# Design review of a nanobody against a resolvase/invertase-type recombinase domain

Target sequence: MSKKNKKLMCAVYLSVDAPDKEIQEKEEKQFRYIKDYCKGNGLKIVKSYHRAGLSRCEMQKHFVELARQIEVGELQAVVIANSRYISCGVYDLYMKVGRIAAAGGKVYSVDEGLLELPIQ

Starting nanobody (VHH) sequence: QVQLVETGGGSVQAGDSLTLSCAASERISRFLMLGWYRQVPGKEREPVAALKRLDGSTNYADSVEGRFTISRDNAKNTMYLRMSSLKPEDTAVYYCAASHEYDEDDEYEYWGQGTQVTVSS

Modelled complex:
Amino acid sequence: MSKKNKKLMCAVYLSVDAPDKEIQEKEEKQFRYIKDYCKGNGLKIVKSYHRAGLSRCEMQKHFVELARQIEVGELQAVVIANSRYISCGVYDLYMKVGRIAAAGGKVYSVDEGLLELPIQ
Amino acid sequence: QVQLVETGGGSVQAGDSLTLSCAASERISRFLMLGWYRQVPGKEREPVAALKRLDGSTNYADSVEGRFTISRDNAKNTMYLRMSSLKPEDTAVYYCAASHEYDEDDEYEYWGQGTQVTVSS
Repeated sequence: MSKKNKKLMCAVYLSVDAPDKEIQEKEEKQFRYIKDYCKGNGLKIVKSYHRAGLSRCEMQKHFVELARQIEVGELQAVVIANSRYISCGVYDLYMKVGRIAAAGGKVYSVDEGLLELPIQ
Repeated sequence: QVQLVETGGGSVQAGDSLTLSCAASERISRFLMLGWYRQVPGKEREPVAALKRLDGSTNYADSVEGRFTISRDNAKNTMYLRMSSLKPEDTAVYYCAASHEYDEDDEYEYWGQGTQVTVSS
């Protein structure tokens, strides 16, 4: 495969489990963790999202929008720190990763690598 | 929905300082992008200042750099624009703006109604 510095455009999805007063600091730390991964893996960060006050189940609206942007070619990937931060259970995780995959994109997890969970 | 309300506008003399405030209807920490724009009647709205929360970086229009400072206070759910060394050319309606996500194209989801700043010679 080509190694000639072709970077994929990605969105970072930040999600932390913390009391409100700690969310900002923890999101900034999670962002640096993901940014270091992206730098080492040919991913250019062009958008950032955060769960903020949404539950992990309620973040579906963000993943619907991410998939739409991938379909139209604005993004090729979504990057997260760990899959446990983006789902309320294995079915919900499968649906989120599958939505991105169905749009032609990829979900990378810093802790877990490329998440390949196509929906059938 | 998210509401932003500007206050602190008014009439001042050239050389004076003025601080604008923008109160948000939700916690300011939920925004990844914060900004100020201004508009002179008959002209397009122009960017003045921006703050990117995740890395703390700020950007300013060349015409205001060194004179204006964007900041925020999470406890008060408020962002600020401190304007110093004001000039008659700074006369405009000032708008605060915010977005829940960062986009490298600096597109904002939410806008205030605006506050008038008038700087006399």

The target was a resolvase/invertase-type recombinase catalytic domain-containing protein from Eubacteriales, possibly one domain of it. The site combined a helical face, running from Asp20 to Lys35, with a mostly extended stretch from Lys44 to His50 and its neighbours. Residues are numbered sequentially along each chain, not by an antibody scheme.

In the starting binder, Tyr102 and Glu104 of CDR3 made backbone-to-backbone hydrogen bonds with target Ser48 and Val46, and Leu32 of CDR1 lay across target Ser48, Tyr49 and His50. On the helical side, binder Arg27 and Arg53 formed salt bridges with target Asp20 and Glu27, respectively.

All structures and outcomes here were computed, and none was confirmed by experiment. Each round changed the best design so far, called the template.

Round 1. Glutamate in place of Asp55 in CDR2, with tryptophan in place of Tyr102 in CDR3, raised predicted affinity. Asp55 had no stable partner, whereas the longer glutamate formed a salt bridge with target Lys35. The tryptophan kept the backbone bond to target Ser48 and extended the packing from Lys47 and Ser48 to Ile45 and Val46. Greater reach at either position could explain the gain, and both changes entered the template.

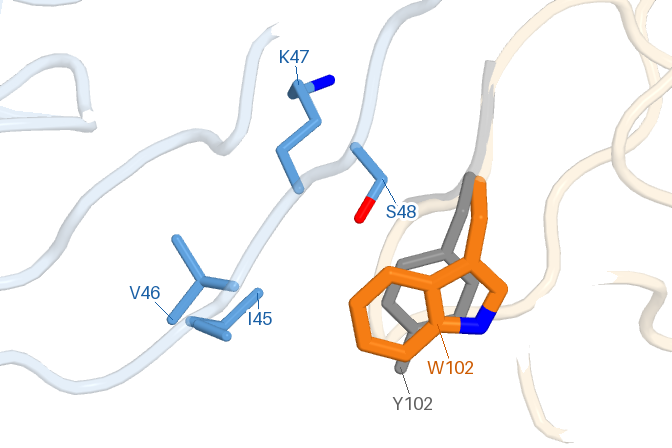
Tryptophan in place of Tyr102 beside target Ile45 to Ser48, with the old side chain gray, the new one orange and target residues blue. These views use one predicted model apiece and draw its polar contacts as dashes; some don't hold up in repeat predictions, and the text doesn't count them.

Round 2. Tyrosine in place of Ser29 in CDR1 was expected to enhance affinity. The serine had only grazed target His50, while the tyrosine hydrogen-bonded to target Asp20 and rested against Asp20 and Ile23. A ring tipped with a hydroxyl seemed to suit this partly charged, partly nonpolar patch, and it was carried forward.

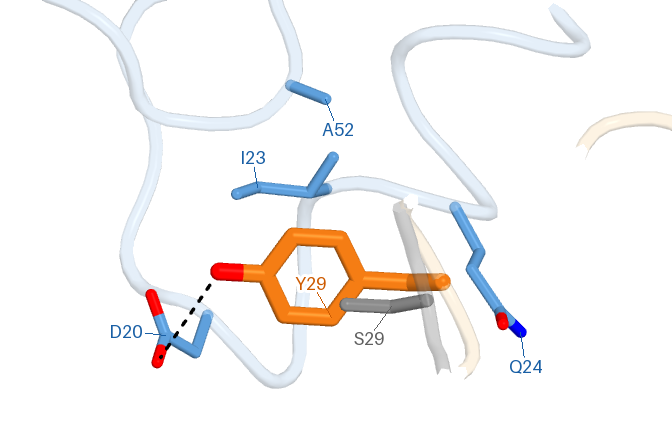
Tyrosine in place of Ser29, with target Asp20, Ile23, Gln24 and Ala52.

Round 3. With threonine in place of Glu101 and serine in place of Asp103, both in CDR3, predicted affinity rose. Position 101 lay against target Tyr49 before and after. Asp103 no longer held its initial salt bridge to target Lys47, and like the serine it only brushed Val46 and Lys47. Framework Asn74 lost a hydrogen bond to target Gln24, so the contacts did not explain the gain, though removing negative charge from the loop may have helped. Both changes were kept.

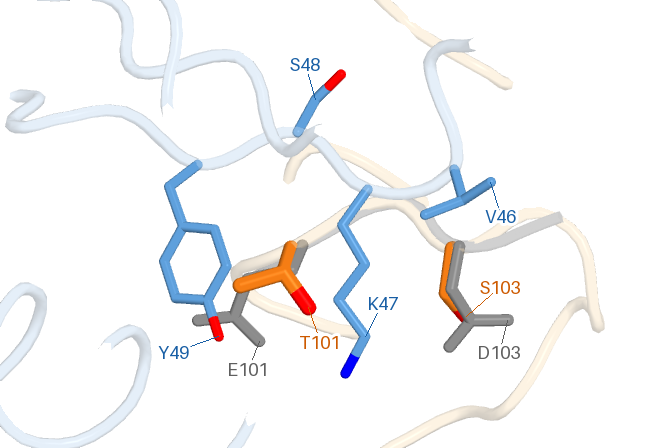
Threonine in place of Glu101 and serine in place of Asp103, along target Val46 to Tyr49.

Round 4. Glutamine in place of Arg53 and valine in place of Glu55, both in CDR2, lowered predicted affinity. The salt bridges to target Glu27 and Lys35 disappeared, and the glutamine scarcely reached Gln24 and Glu28. The valine met target Phe31 and binder Asn74 regained its bond to Gln24, but these apparently did not make up for the lost charge pairs. The template stood.

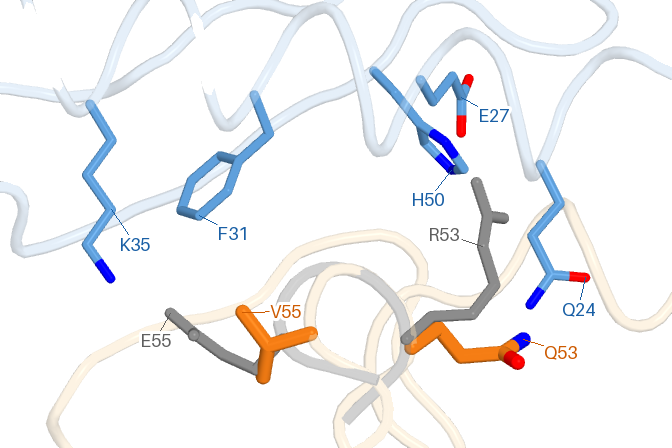
Glutamine in place of Arg53 and valine in place of Glu55, with target Gln24, Glu27, Phe31 and Lys35.

Round 5. Phenylalanine in place of Leu32 in CDR1, with leucine in place of Ser103 in CDR3, was expected to reduce affinity sharply. The binder could not be placed reliably, leaving no new contacts to interpret. Leu32 had fitted against target Ser48, Tyr49 and His50, while Ser103 had made little contact. A bulky ring at 32 may have crowded the strand, though the leucine at 103 could also have contributed. Neither was kept.

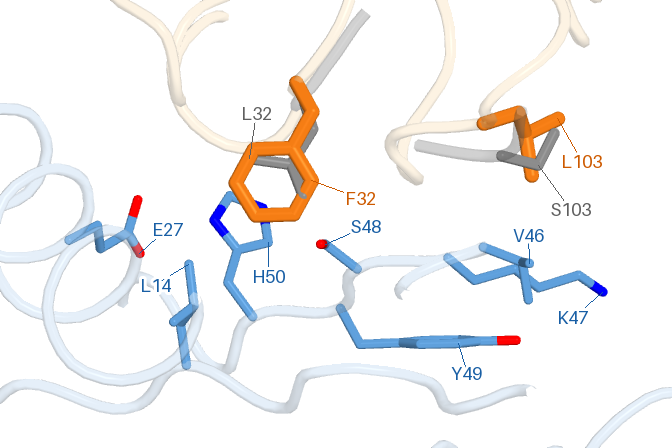
Phenylalanine in place of Leu32 and leucine in place of Ser103, with target Leu14, Glu27 and Val46 to His50.

Round 6. After phenylalanine went in place of Tyr29 in CDR1 and serine in place of Leu54 in CDR2, predicted affinity fell. The phenylalanine preserved the packing against target Asp20, Ile23 and Ala52 but had no hydroxyl to bond with Asp20. The serine still touched target Phe31 but lost Leu14, and binder Glu55 picked up contact with Phe31. Either loss might have mattered, and the pair was dropped.

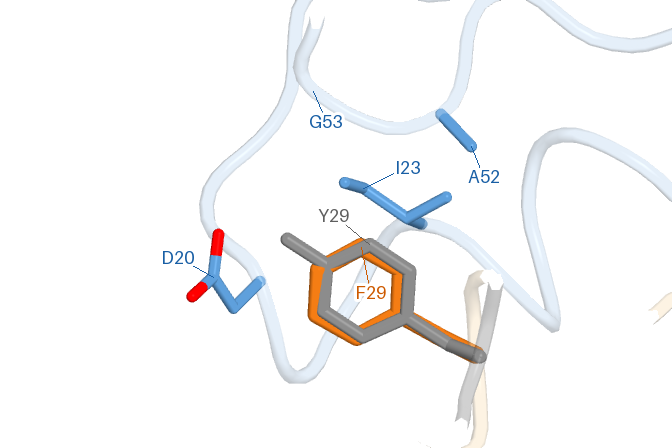
Phenylalanine in place of Tyr29, near target Asp20, Ile23, Ala52 and Gly53.

Round 7. Serine in place of Tyr29, a return to the starting residue, left predicted affinity about level. The hydrogen bond and ring packing gave way to glancing contact with target Gln24 and His50. Elsewhere, binder His100 gained contact with target Ala52, and binder Leu32 lost target Tyr49. The tyrosine thus seemed less important in this template than in round 2, which pointed toward Leu54 as the main loss in round 6. The template retained Tyr29.

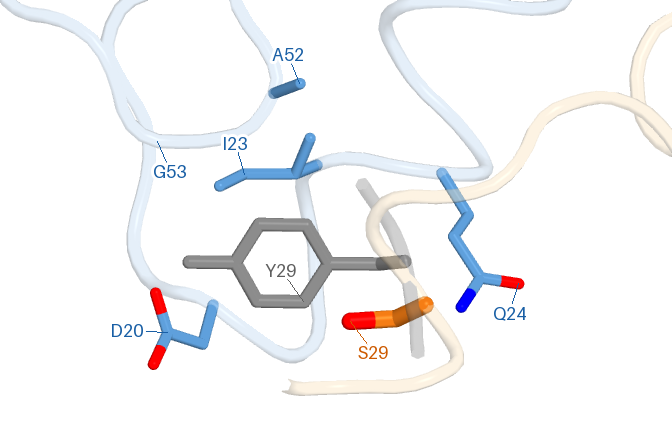
Serine in place of Tyr29, with target Asp20, Ile23, Gln24 and Ala52.

Round 8. Leucine in place of Glu55 in CDR2 and aspartate in place of Thr101 in CDR3 brought a large fall in predicted affinity. The leucine traded the salt bridge with target Lys35 for contact with Phe31, while the aspartate stayed against target Tyr49. Target Gln24 lost a hydrogen bond from binder Arg72 but gained one from Asn74, along with contact from Tyr29. A cost for losing the bridge would agree with round 4, and a cost for an acid at 101 with round 3, but the two could not be separated. Both changes were discarded.

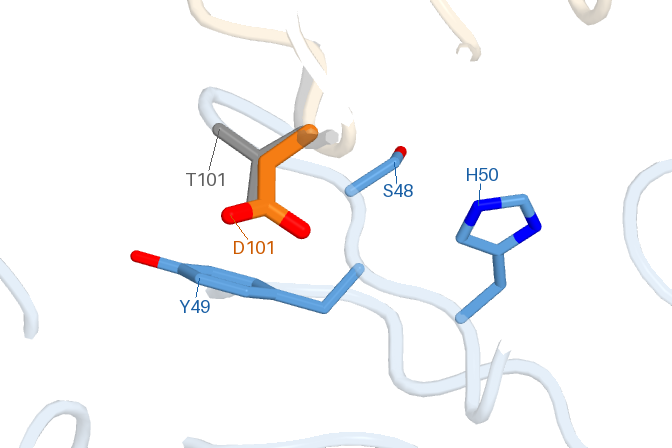
Aspartate in place of Thr101, beside target Ser48, Tyr49 and His50.

Round 9. Glutamate in place of Arg30 in CDR1, with glycine in place of His100 in CDR3, was expected to reduce affinity. The contacts did not show why: position 30 kept its backbone hydrogen bond to target His50 and its contact with Ala52, and position 100 only skimmed His50 in either form. The charge reversal or a more flexible CDR3 may have been responsible. The template was unchanged.

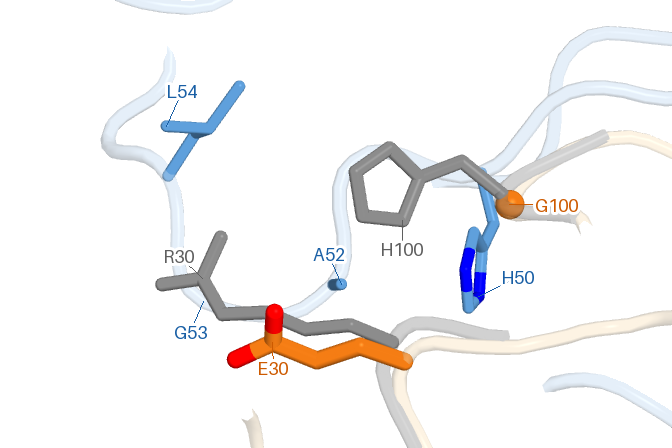
Glutamate in place of Arg30 and glycine in place of His100, with target His50, Ala52 and Gly53.

Round 10. With tryptophan in place of Arg53 in CDR2 and aspartate in place of Glu107 in CDR3, predicted affinity fell. The tryptophan still leaned on target Gln24, now joined by binder Tyr29, but a neutral ring could not replace the salt bridge to target Glu27. Neither residue at 107 made lasting contact with the target, so losing the arginine was the likelier cause. Neither change went forward.

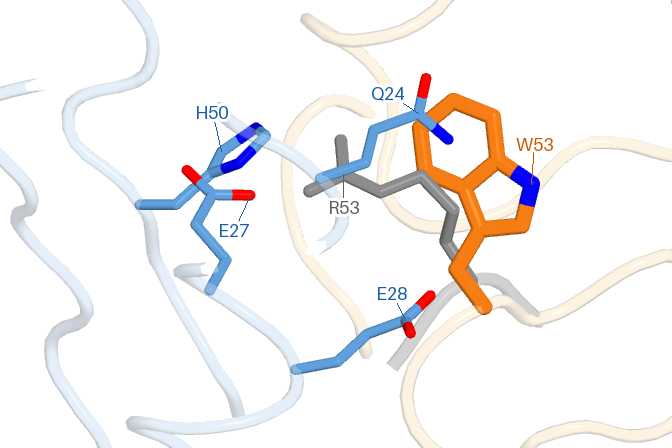
Tryptophan in place of Arg53, with target Gln24, Glu27, Glu28 and His50.

Round 11. Tyrosine in place of Lys52 in CDR2 and threonine in place of Ser103 in CDR3 were together expected to enhance affinity. The threonine, larger by a methyl group, settled against target Lys47, while position 52 had no steady contact before or after. Binder Arg53 added a salt bridge to target Glu28, Glu55 reached target Phe31, and Tyr29 exchanged target Ala52 for Gln24. The benefit may have come directly from the threonine or indirectly from an adjustment of CDR2. Both changes joined the template.

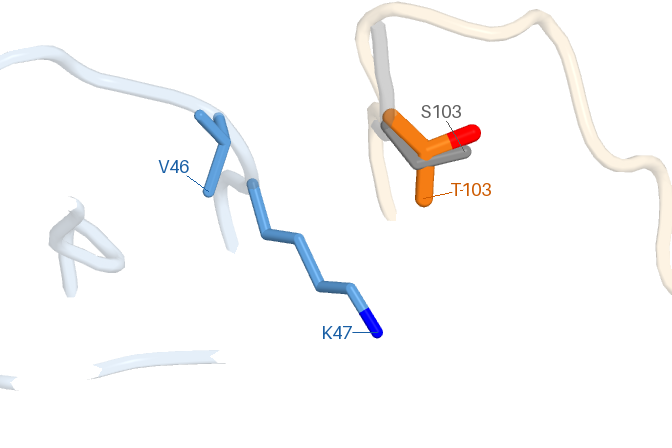
Threonine in place of Ser103, next to target Val46 and Lys47.

Round 12. Serine in place of Leu32 in CDR1 and proline in place of Arg53 in CDR2 sent predicted affinity steeply down. No dependable arrangement of the complex emerged. Serine was probably too small to cover target Ser48 to His50 as leucine had, and proline could not pair with target Glu27 and Glu28 and may have distorted its loop. Both were set aside, their separate costs unknown.

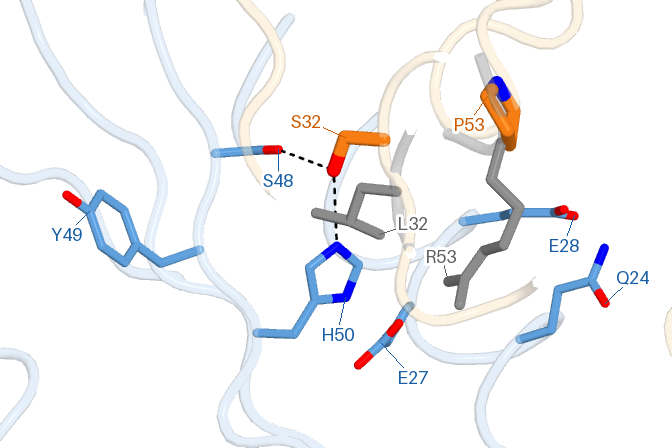
Serine in place of Leu32 and proline in place of Arg53, with target Gln24, Glu27, Glu28 and Ser48 to His50.

Round 13. Isoleucine in place of Leu32, the only change, was expected to reduce affinity greatly. It held on to target Tyr49 and His50 but lost Ser48, while binder Arg53 gained a hydrogen bond to His50. Isoleucine matches leucine in size but branches closer to the backbone, so this CDR1 position appeared to depend on shape as well as nonpolar character. That reading also fitted rounds 5 and 12. Leu32 stayed.

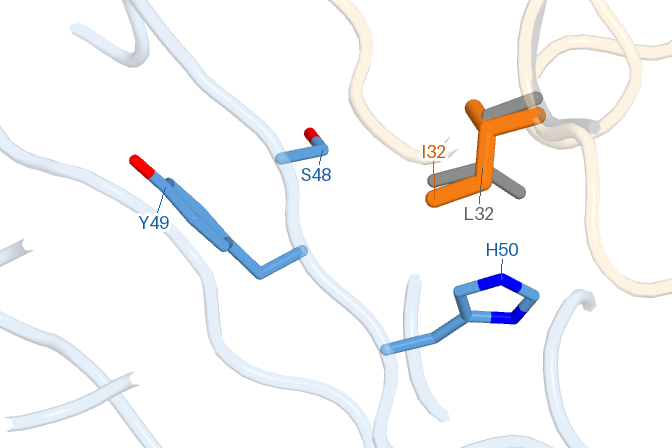
Isoleucine in place of Leu32, with target Ser48, Tyr49 and His50.

Round 14. With phenylalanine in place of Arg30 in CDR1 and valine in place of Thr103 in CDR3, predicted affinity dropped sharply. The modelled complex was too uncertain to show what became of the contacts of Arg30 with target His50 and Ala52, or of Thr103 with target Lys47. As in round 9, a loss accompanied removal of Arg30, but valine's lack of a hydroxyl could also have mattered. The template remained as it was.

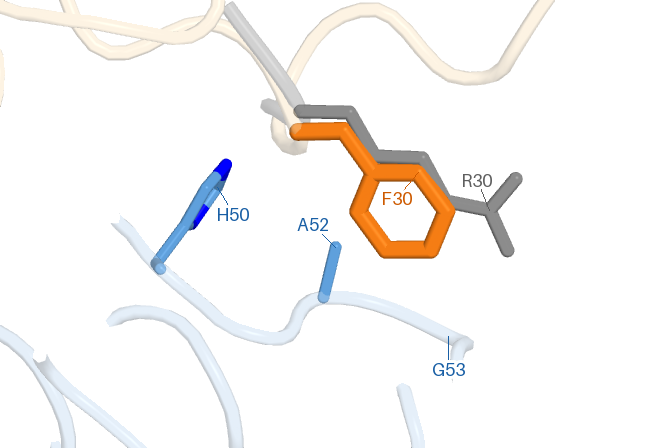
Phenylalanine in place of Arg30, with target His50, Ala52 and Gly53.

Round 15. Serine in place of Leu54 in CDR2, this time alone, caused a large fall in predicted affinity. As in round 6, contact with target Phe31 survived and contact with Leu14 did not. Binder Arg53 also lost its bridge to target Glu28, and Tyr29 its contact with target Gln24. Leucine's nonpolar bulk probably anchored the loop against Leu14 and Phe31 and steadied those other contacts, and it remained in the template.

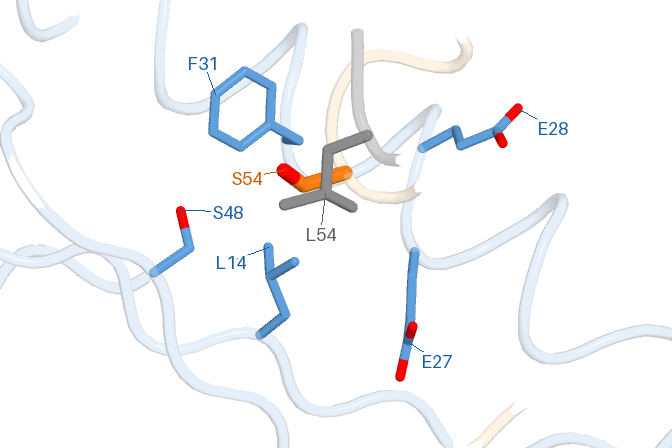
Serine in place of binder Leu54, with target Leu14, Glu27, Glu28 and Phe31.

Round 16. Tryptophan in place of Arg53 in CDR2, with tyrosine in place of Trp102 in CDR3, was expected to reduce affinity by a wide margin. Position 53 kept target Gln24 but lost the bridges to Glu27 and Glu28, and binder Tyr29 and Arg72 let go of Gln24. The tyrosine retained its backbone bond and packing with target Ser48 but gave up Ile45, Val46 and Lys47. Thinning both halves of the interface at once probably explained the size of the fall, and neither change was adopted.

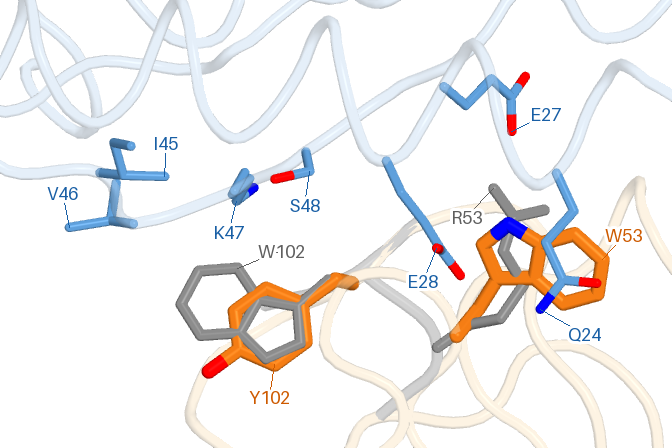
Tyrosine in place of Trp102 and tryptophan in place of Arg53, with target Gln24, Glu27, Glu28 and Ile45 to Ser48.

The best design was the template from round 11, with predicted affinity far above that of the start and a confidently modelled interface. It differed from the start by Tyr29, Tyr52, Glu55, Thr101, Trp102 and Thr103.

Final nanobody sequence: QVQLVETGGGSVQAGDSLTLSCAASERIYRFLMLGWYRQVPGKEREPVAALYRLEGSTNYADSVEGRFTISRDNAKNTMYLRMSSLKPEDTAVYYCAASHTWTEDDEYEYWGQGTQVTVSS

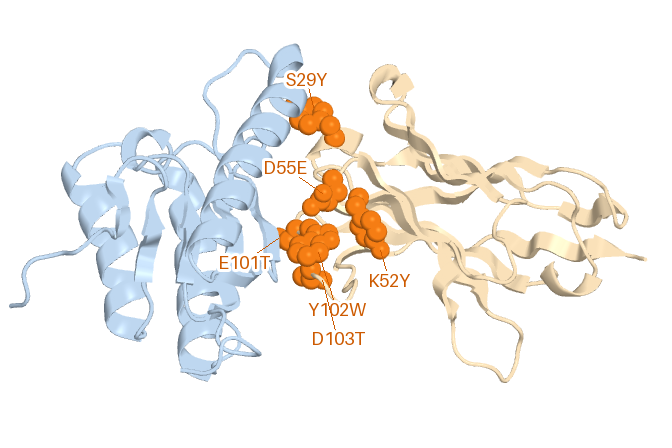
The whole final complex, with the target pale blue, the binder pale orange and side chains that differ from the start as orange spheres.

The predictions favored a binder that held both the strand and the helix. The clearest preferences, each tested alone, were leucine at 32 against target Ser48 to His50 and leucine at 54 against target Leu14 and Phe31. Paired changes supported complementary charges along the helix: arginine at 53 for target Glu27 and Glu28, and glutamate at 55 for target Lys35. In CDR3 they supported a broad tryptophan at 102 over target Ile45 to Ser48, flanked by small, neutral polar residues at 101 and 103, with backbone hydrogen bonds from 102 and 104. Arg30 seemed worth keeping, although it was never changed alone, while the benefit of Tyr29 depended on the template. The predictions argued against reshaping Leu32 or shrinking Leu54 to a polar residue and, less directly, against removing the charge at 53 or 55 or returning an acid to 101.